A tryptophan sits amid the helices and loops that form this binding site on the MobA-like NTP transferase domain-containing protein from the Bacteroidota/Chlorobiota group. The binder is a nanobody.

Target sequence: MVDHERRPLAVAILAAGKGKRMGNPDKAKVLAPLHDRPLLAYVLDQARVLDPSHVVVIVGHQRDAVRNFVAGHDPSAVCVVQSEQLGTGHAVQQTRTELGDKDVDVLILSGDVPLLTAETLEAFLQDHRTAEADISVLTTTVSDPTGYGRIVRDADGNLRSIVEHKDASEAQRAIGEINSGIYIVRSADLFPALDLVRNGNVQGEYYLTDIIGILQADGKRVHAFHTSNWEELHGINTMDDLQRAADMLTLRDTTA

Starting binder: QLQLVESGGGLVQPGGSLRLSCEASGFTFSLYGMYWYRQAPGKQRELVAFISSGGNTLYADSVKGRFTISRDNAKNTVYLQMNSLRPEDTAIYYCVTGKFTAEGSKGYWGKGTPVTVSS

In silico complex, binder last:
Amino acid sequence: MVDHERRPLAVAILAAGKGKRMGNPDKAKVLAPLHDRPLLAYVLDQARVLDPSHVVVIVGHQRDAVRNFVAGHDPSAVCVVQSEQLGTGHAVQQTRTELGDKDVDVLILSGDVPLLTAETLEAFLQDHRTAEADISVLTTTVSDPTGYGRIVRDADGNLRSIVEHKDASEAQRAIGEINSGIYIVRSADLFPALDLVRNGNVQGEYYLTDIIGILQADGKRVHAFHTSNWEELHGINTMDDLQRAADMLTLRDTTA
Amino acid sequence: QLQLVESGGGLVQPGGSLRLSCEASGFTFSLYGMYWYRQAPGKQRELVAFISSGGNTLYADSVKGRFTISRDNAKNTVYLQMNSLRPEDTAIYYCVTGKFTAEGSKGYWGKGTPVTVSS
Repeated sequence: MVDHERRPLAVAILAAGKGKRMGNPDKAKVLAPLHDRPLLAYVLDQARVLDPSHVVVIVGHQRDAVRNFVAGHDPSAVCVVQSEQLGTGHAVQQTRTELGDKDVDVLILSGDVPLLTAETLEAFLQDHRTAEADISVLTTTVSDPTGYGRIVRDADGNLRSIVEHKDASEAQRAIGEINSGIYIVRSADLFPALDLVRNGNVQGEYYLTDIIGILQADGKRVHAFHTSNWEELHGINTMDDLQRAADMLTLRDTTA
Repeated sequence: QLQLVESGGGLVQPGGSLRLSCEASGFTFSLYGMYWYRQAPGKQRELVAFISSGGNTLYADSVKGRFTISRDNAKNTVYLQMNSLRPEDTAIYYCVTGKFTAEGSKGYWGKGTPVTVSS
């Protein structure tokens, strides 16, 4: 339909987090093995399915180990450093050196979400482009939304805001629709919006999710894409998460 | 409290069929992915079948084409239809689910239902 409207795709991967509950707190979480491959390997493979013009990995904890892995796995990918853990908005801001002067759609992935399928990511990108959105968020509904950002919709069902768990009211904490942490946003909108994000929240951090409200106030088109496949979006935080992900991958390898 | 109760196990001859059921309570069943695991004596547990909250299914290679997982959200029940049973299918079968949060997951296991396939 709109070949002349297809901006190149860039991918930004959040890989700065610590692995406190993964059995070795001195190692980067994204390097934890899943079927003998780092979690980040699966996410880098997810990124390549979409044929992006740029892949940027945001590193922080254990950054030399992560950089060494990325260089061996995808030499065309670039690492940028988040030197202080000041939130997801701050992490994505570090990609400005690579993406700030380009007109691209930026797909933002998390290095600890290894089970996303090509089918889901392709559907998300297609929906973003068909809706002509300036920013889209991938959402799902889970039985226990504890710790996730909550999707607040207005009476018409349109995305109104995303509220982080620690900032959510009691009523908002009951919302089952959650922010997966997966976004597509035009670079021309992303970086100016990030400049306006402030850290006056409960965690004292610069939340990426705050750009939703900023872009809405600027008259930009904000869109939410819901998937029922929440199992693909689960982040790996514990050894139990790793084992369950490994079991799921075994089934995928045999179902064809 | 979250509870899973399996039923339908028993003794069956090779080539026979059994239908396992797992009735769930204490949670919003339609929002949970459901798993069937099995464990033969002296063996590690094995994930046999999975059905997502959205109805997508996956199977272990050892049971593909013979086992079918399904769910009935109105009855809070997940099923495992087991056809063309073989002696190596002998195991205790467990219905499993989990809560997944940003902090991690917690697994919940039924007590299991034994299945014996022998002549």

Residues are numbered sequentially along each chain, without an antibody numbering scheme. The tryptophan, target Trp230, initially meets all three binding loops: CDR1 at Leu31, CDR2 at Ser53 and CDR3 at Phe100. All structures and outcomes here are computed, and none has been confirmed by experiment. Each variant changes the running best binder and is compared with it.

## Variant 1: position 99

With p.Lys99Tyr, the nanobody is expected to be a much weaker binder. Lys99 in CDR3 only grazes target Asp144, and the variant cannot be placed reliably on the target. Losing a positive charge near that aspartate may matter, but so light a contact does not explain the size of the effect.

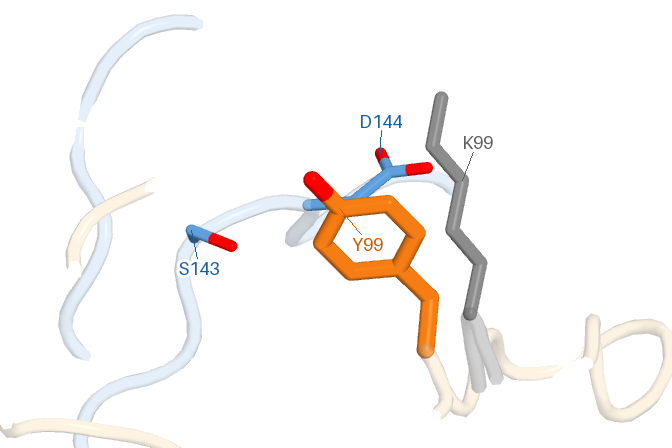
The p.Lys99Tyr change, with the old side chain in gray, the new one in orange, and target Ser143 and Asp144 in blue. Each close-up shows one of several predicted models, with close polar atoms joined by dashes; only those that persist from model to model count as bonds in the text.

## Variant 2: position 35

The change p.Tyr35Phe is also expected to give a much weaker binder, so the starting design stays. Tyr35 in CDR1 rests against target Arg244, while the variant has no dependable modelled arrangement. Phenylalanine lacks only the hydroxyl, which suggests that this polar group matters, although it makes no hydrogen bond to the target in the starting model.

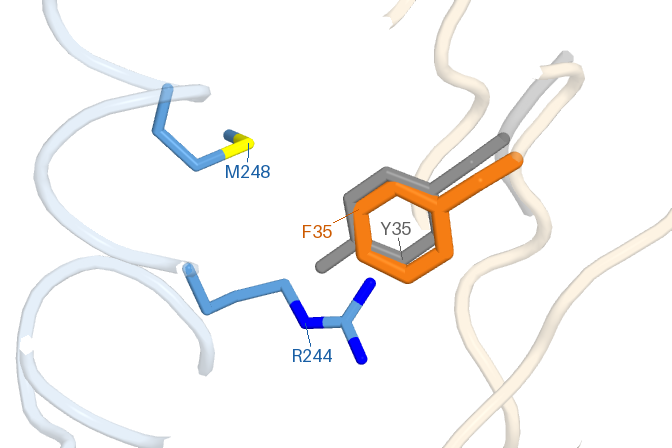
The p.Tyr35Phe change beside target Arg244 and Met248.

## Variant 3: positions 98 and 104

The variant p.Gly98Tyr + p.Gly104Glu is expected to be a stronger binder and becomes the running best. Gly98 had no steady contact, whereas Tyr98 lies against target Arg244. Position 104 touches the target only lightly before and after. Binder Ser53, Ala102 and Ser105 each lose a hydrogen bond. An aromatic ring against arginine may outweigh those losses, but neither change is tested alone.

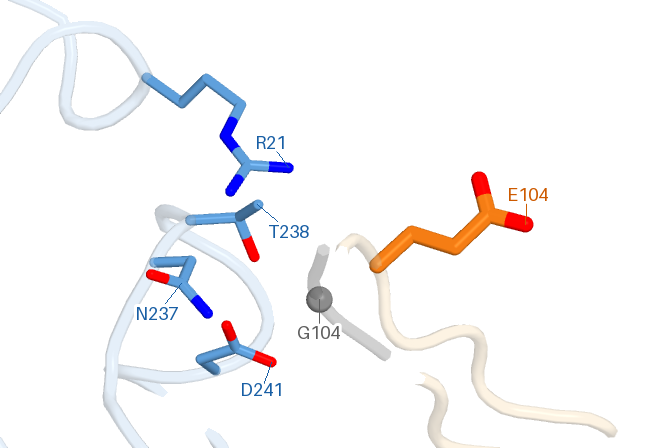
The p.Gly104Glu change with target Arg21, Asn237, Thr238 and Asp241.

## Variant 4: position 100

A weaker binder is expected from p.Phe100Tyr. Phe100 nestles against target Trp230, His234 and Arg244. Tyrosine keeps these contacts and adds a hydrogen bond to the arginine. That bond may not repay the cost of fitting a hydroxyl here and stripping away its water.

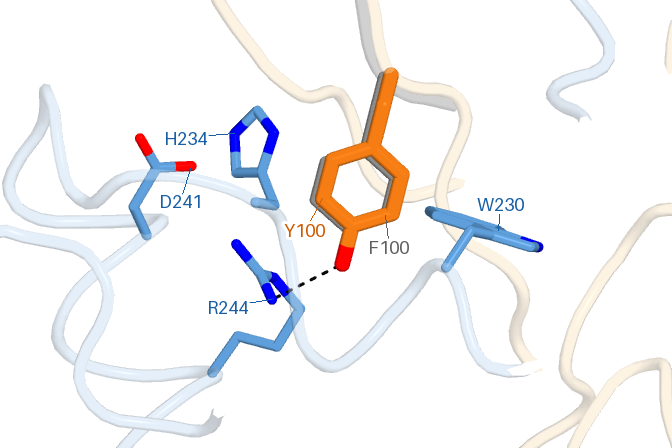
The p.Phe100Tyr change among target Trp230, His234, Asp241 and Arg244.

## Variant 5: positions 31 and 100

Together, p.Leu31Val + p.Phe100Asn are expected to make a weaker binder. Val31 still meets target Ser143 but loses leucine's backbone hydrogen bond to target Trp230. Asn100 stays against target Trp230 and His234, and trades packing for a hydrogen bond at Arg244. The lost ring is a plausible cause, though either change could be responsible.

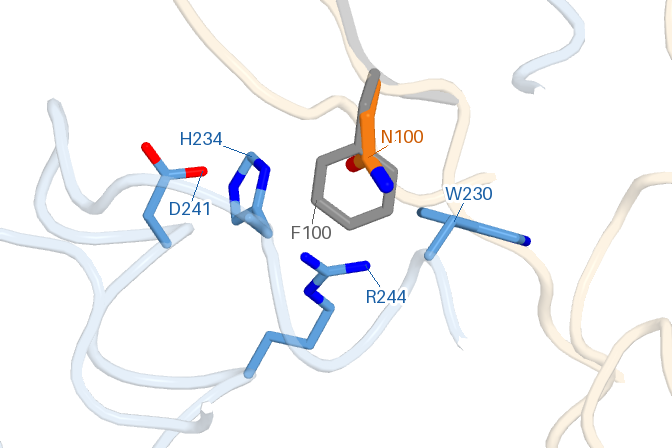
The p.Phe100Asn change among target Trp230, His234, Asp241 and Arg244.

## Variant 6: position 101

After p.Thr101His, the design is expected to be a weaker binder. Thr101 sits against target Asp144 and Thr146. Histidine keeps only the aspartate contact, adding a hydrogen bond there, while binder Ala102 loses its backbone bond to target Thr146. The larger side chain may disturb the fit between the two loops, despite gains elsewhere.

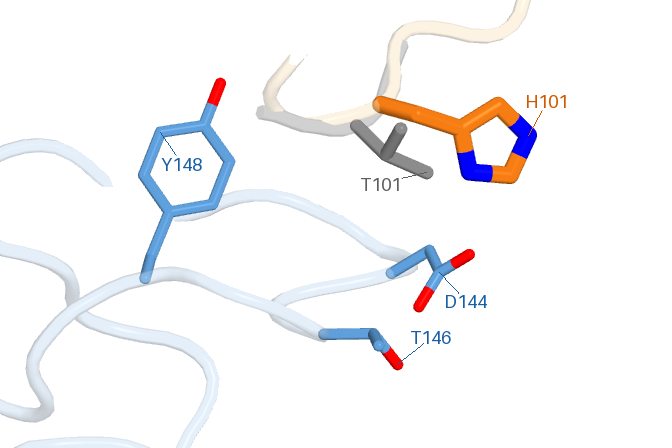
The p.Thr101His change near target Asp144, Thr146 and Tyr148.

## Variant 7: position 59

The p.Tyr59Gly variant is expected to bind about as well as the running best and is not carried forward. Tyr59 in CDR2 hydrogen bonds to target Thr254 through its backbone. Glycine does the same and also reaches target Thr255, so the ring appears dispensable.

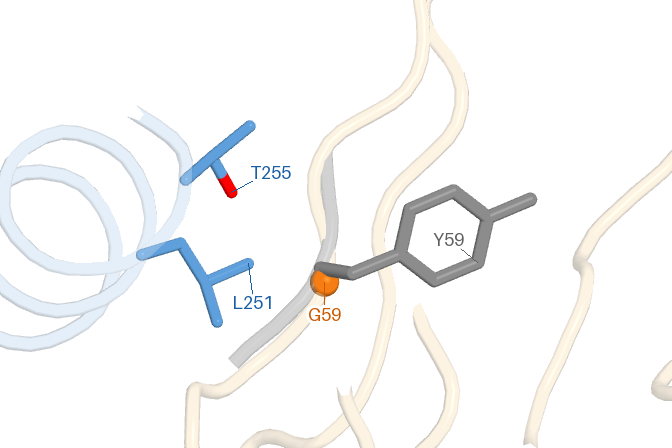
The p.Tyr59Gly change beside target Leu251 and Thr255.

## Variant 8: positions 100 and 101

Combining p.Phe100Leu + p.Thr101Pro is expected to yield a weaker binder. Close packing at both positions fades to glancing contact: Leu100 brushes target Asp144, Trp230 and His234, and Pro101 brushes target Tyr148 and His234. Leucine lacks a flat aromatic face and proline restricts the backbone, so either could spoil the fit.

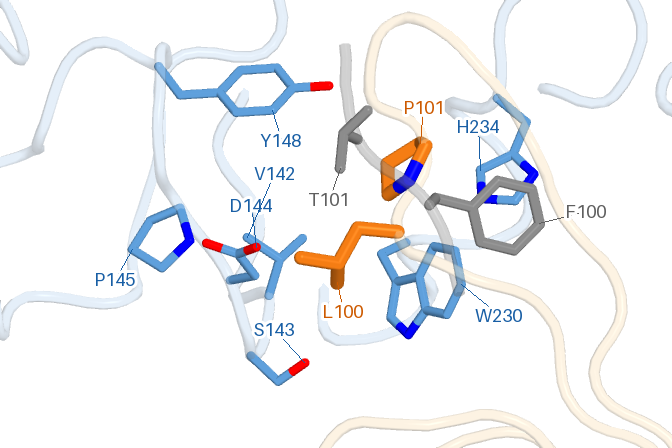
The p.Phe100Leu + p.Thr101Pro changes with target residues including Asp144, Tyr148, Trp230 and His234.

## Variant 9: positions 102 and 103

For p.Ala102Leu + p.Glu103Trp, the expectation is a much weaker binder. Leu102 retains alanine's packing against target Gly147 and Tyr148 but loses the backbone bond to Thr146. Trp103 gives up glutamate's backbone bond to target Arg21, and binder Thr101 loses its packing too. This stretch of CDR3 probably cannot accommodate the combined bulk.

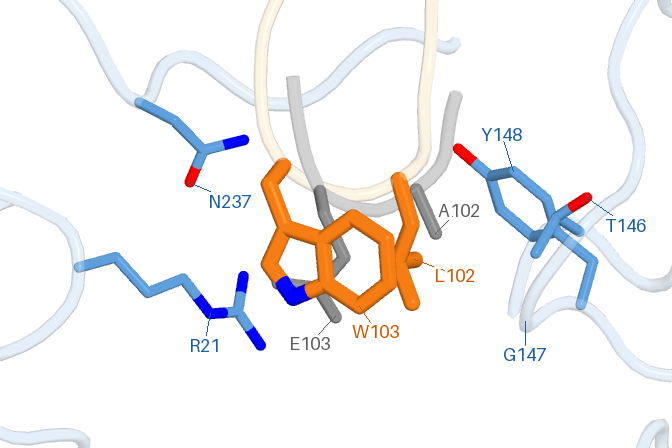
The p.Ala102Leu + p.Glu103Trp changes with target Arg21, Thr146, Gly147, Tyr148 and Asn237.

## Variant 10: positions 102 and 103

The pair p.Ala102Gly + p.Glu103Gly is expected to produce a weaker binder. Gly102 loses alanine's packing and backbone bond, merely skimming target Thr146. The backbone at position 103 switches its hydrogen bond from target Arg21 to Asn237. New polar contacts from binder Tyr35, Thr101 and Glu104 apparently fail to compensate, perhaps because adjacent glycines loosen the loop.

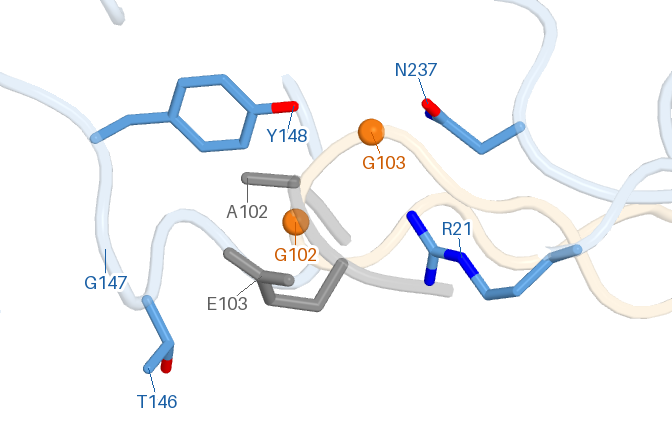
The p.Ala102Gly + p.Glu103Gly changes with target Arg21, Thr146, Gly147, Tyr148 and Asn237.

## Variant 11: position 31

Predicted binding is essentially unchanged by p.Leu31Arg, and leucine stays. Both residues lean on target Ser143 and form a backbone hydrogen bond to target Trp230. Preserving these contacts seems more important than whether the side chain is charged.

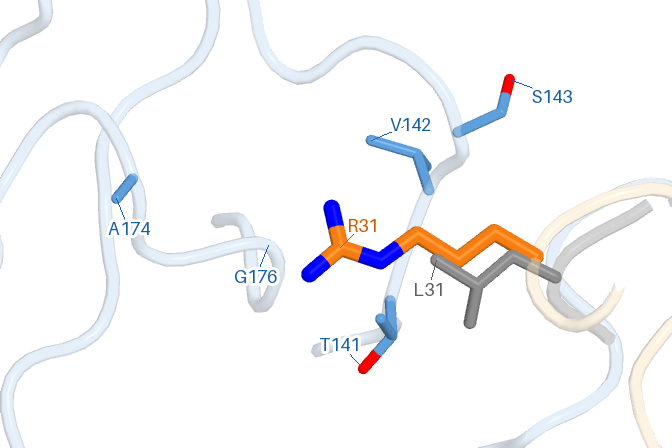
The p.Leu31Arg change near target Thr141, Val142 and Ser143.

## Variant 12: position 58

The nanobody carrying p.Leu58Val is expected to be a weaker binder. Leu58 in CDR2 lies against Leu251 and Thr255 on a target helix. Valine keeps both partners and adds target Arg252, so the contacts do not explain the decline.

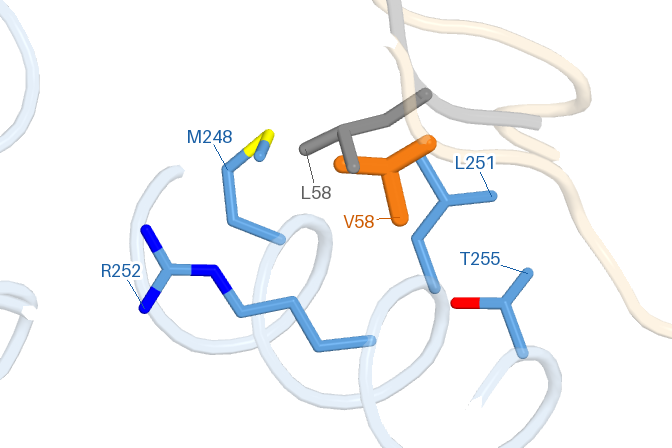
The p.Leu58Val change beside target Met248, Leu251, Arg252 and Thr255.

## Variant 13: position 53

A binder of similar strength is expected from p.Ser53Thr, so serine remains. In the running best, Ser53 only skims target Ser228, Trp230 and Glu231. Threonine forms a hydrogen bond to the backbone of target Ser228, which may do little more than replace a bond to water.

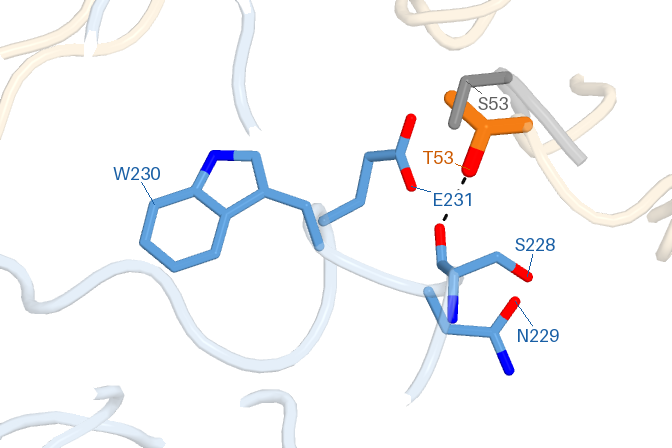
The p.Ser53Thr change with target Ser228, Asn229, Trp230 and Glu231.

## Variant 14: position 33

With p.Gly33Ser, the design is expected to be a stronger binder, and it becomes the running best. Gly33 in CDR1 reached target Glu231 through a backbone hydrogen bond. Serine bonds through its side chain and also packs against the glutamate, while binder Ala102 and Ser105 regain backbone bonds to target Asn237 and Asp241, respectively. A small hydroxyl donor probably suits the neighboring carboxylate.

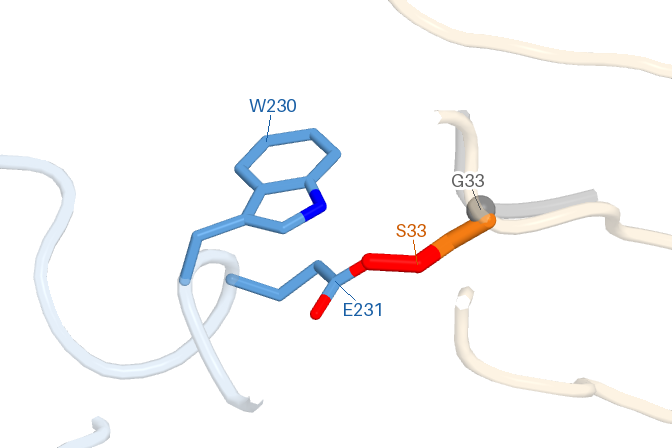
The p.Gly33Ser change beside target Trp230 and Glu231.

## Variant 15: position 32

The change p.Tyr32Val is expected to give a stronger binder and is kept. Tyr32 packed against target Ser143 and hydrogen bonded to it, whereas valine only grazes that serine and target Trp230. Binder Ser53 and Tyr59 gain hydrogen bonds to target Trp230 and Thr254, respectively, and binder Ser105 loses its backbone bond. The local contacts do not explain the gain, but the smaller residue may let nearby loops settle better.

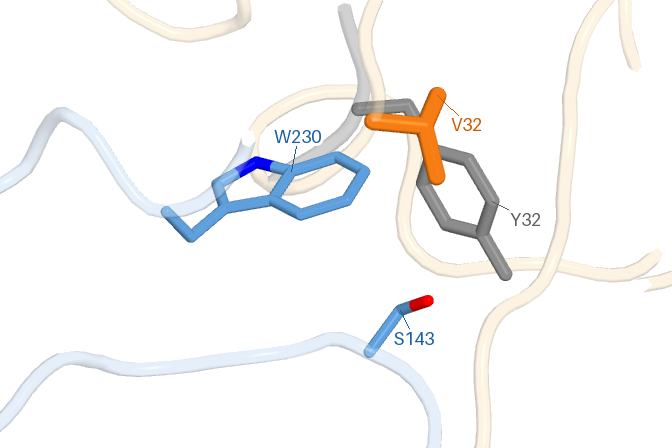
The p.Tyr32Val change beside target Ser143 and Trp230.

## The resulting design

The best design overall carries p.Tyr32Val + p.Gly33Ser + p.Gly98Tyr + p.Gly104Glu. Its interface is modelled with confidence, and it is expected to be a much stronger binder than the starting nanobody.

Final binder: QLQLVESGGGLVQPGGSLRLSCEASGFTFSLVSMYWYRQAPGKQRELVAFISSGGNTLYADSVKGRFTISRDNAKNTVYLQMNSLRPEDTAIYYCVTYKFTAEESKGYWGKGTPVTVSS

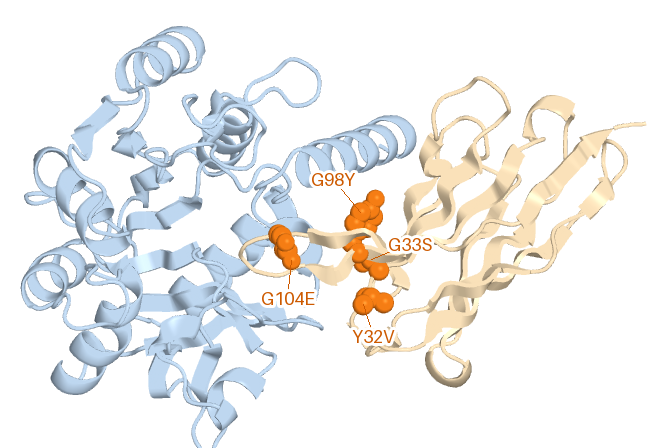
The whole final complex, with the target in pale blue, the binder in pale orange, and side chains that differ from the start as orange spheres.

At the center of this site, the predictions favor aromatic binder residues: Phe100 against target Trp230, His234 and Arg244, with Tyr35 and Tyr98 also meeting that arginine. The support for Tyr98 comes only in combination with Glu104. In CDR1, they favor valine at 32 and a small hydrogen bond donor, serine, at 33 facing target Glu231.

Along the target loop from Asp144 to Tyr148, they favor binder Lys99, which forms a salt bridge to the aspartate in the final model, and compact Thr101 and Ala102. The backbone of binder Glu103 holds target Arg21. Against the helix bearing target Leu251, leucine is preferred to valine at binder position 58. Binder positions 31, 53 and 59 tolerate arginine, threonine and glycine, respectively.

The predictions argue against tyrosine at 99, removing the hydroxyl at 35, adding one at 100, histidine at 101, and making 102 and 103 both bulky or both glycine. An added hydrogen bond alone is a poor guide here, and preserving the close fit of CDR3 appears to matter more.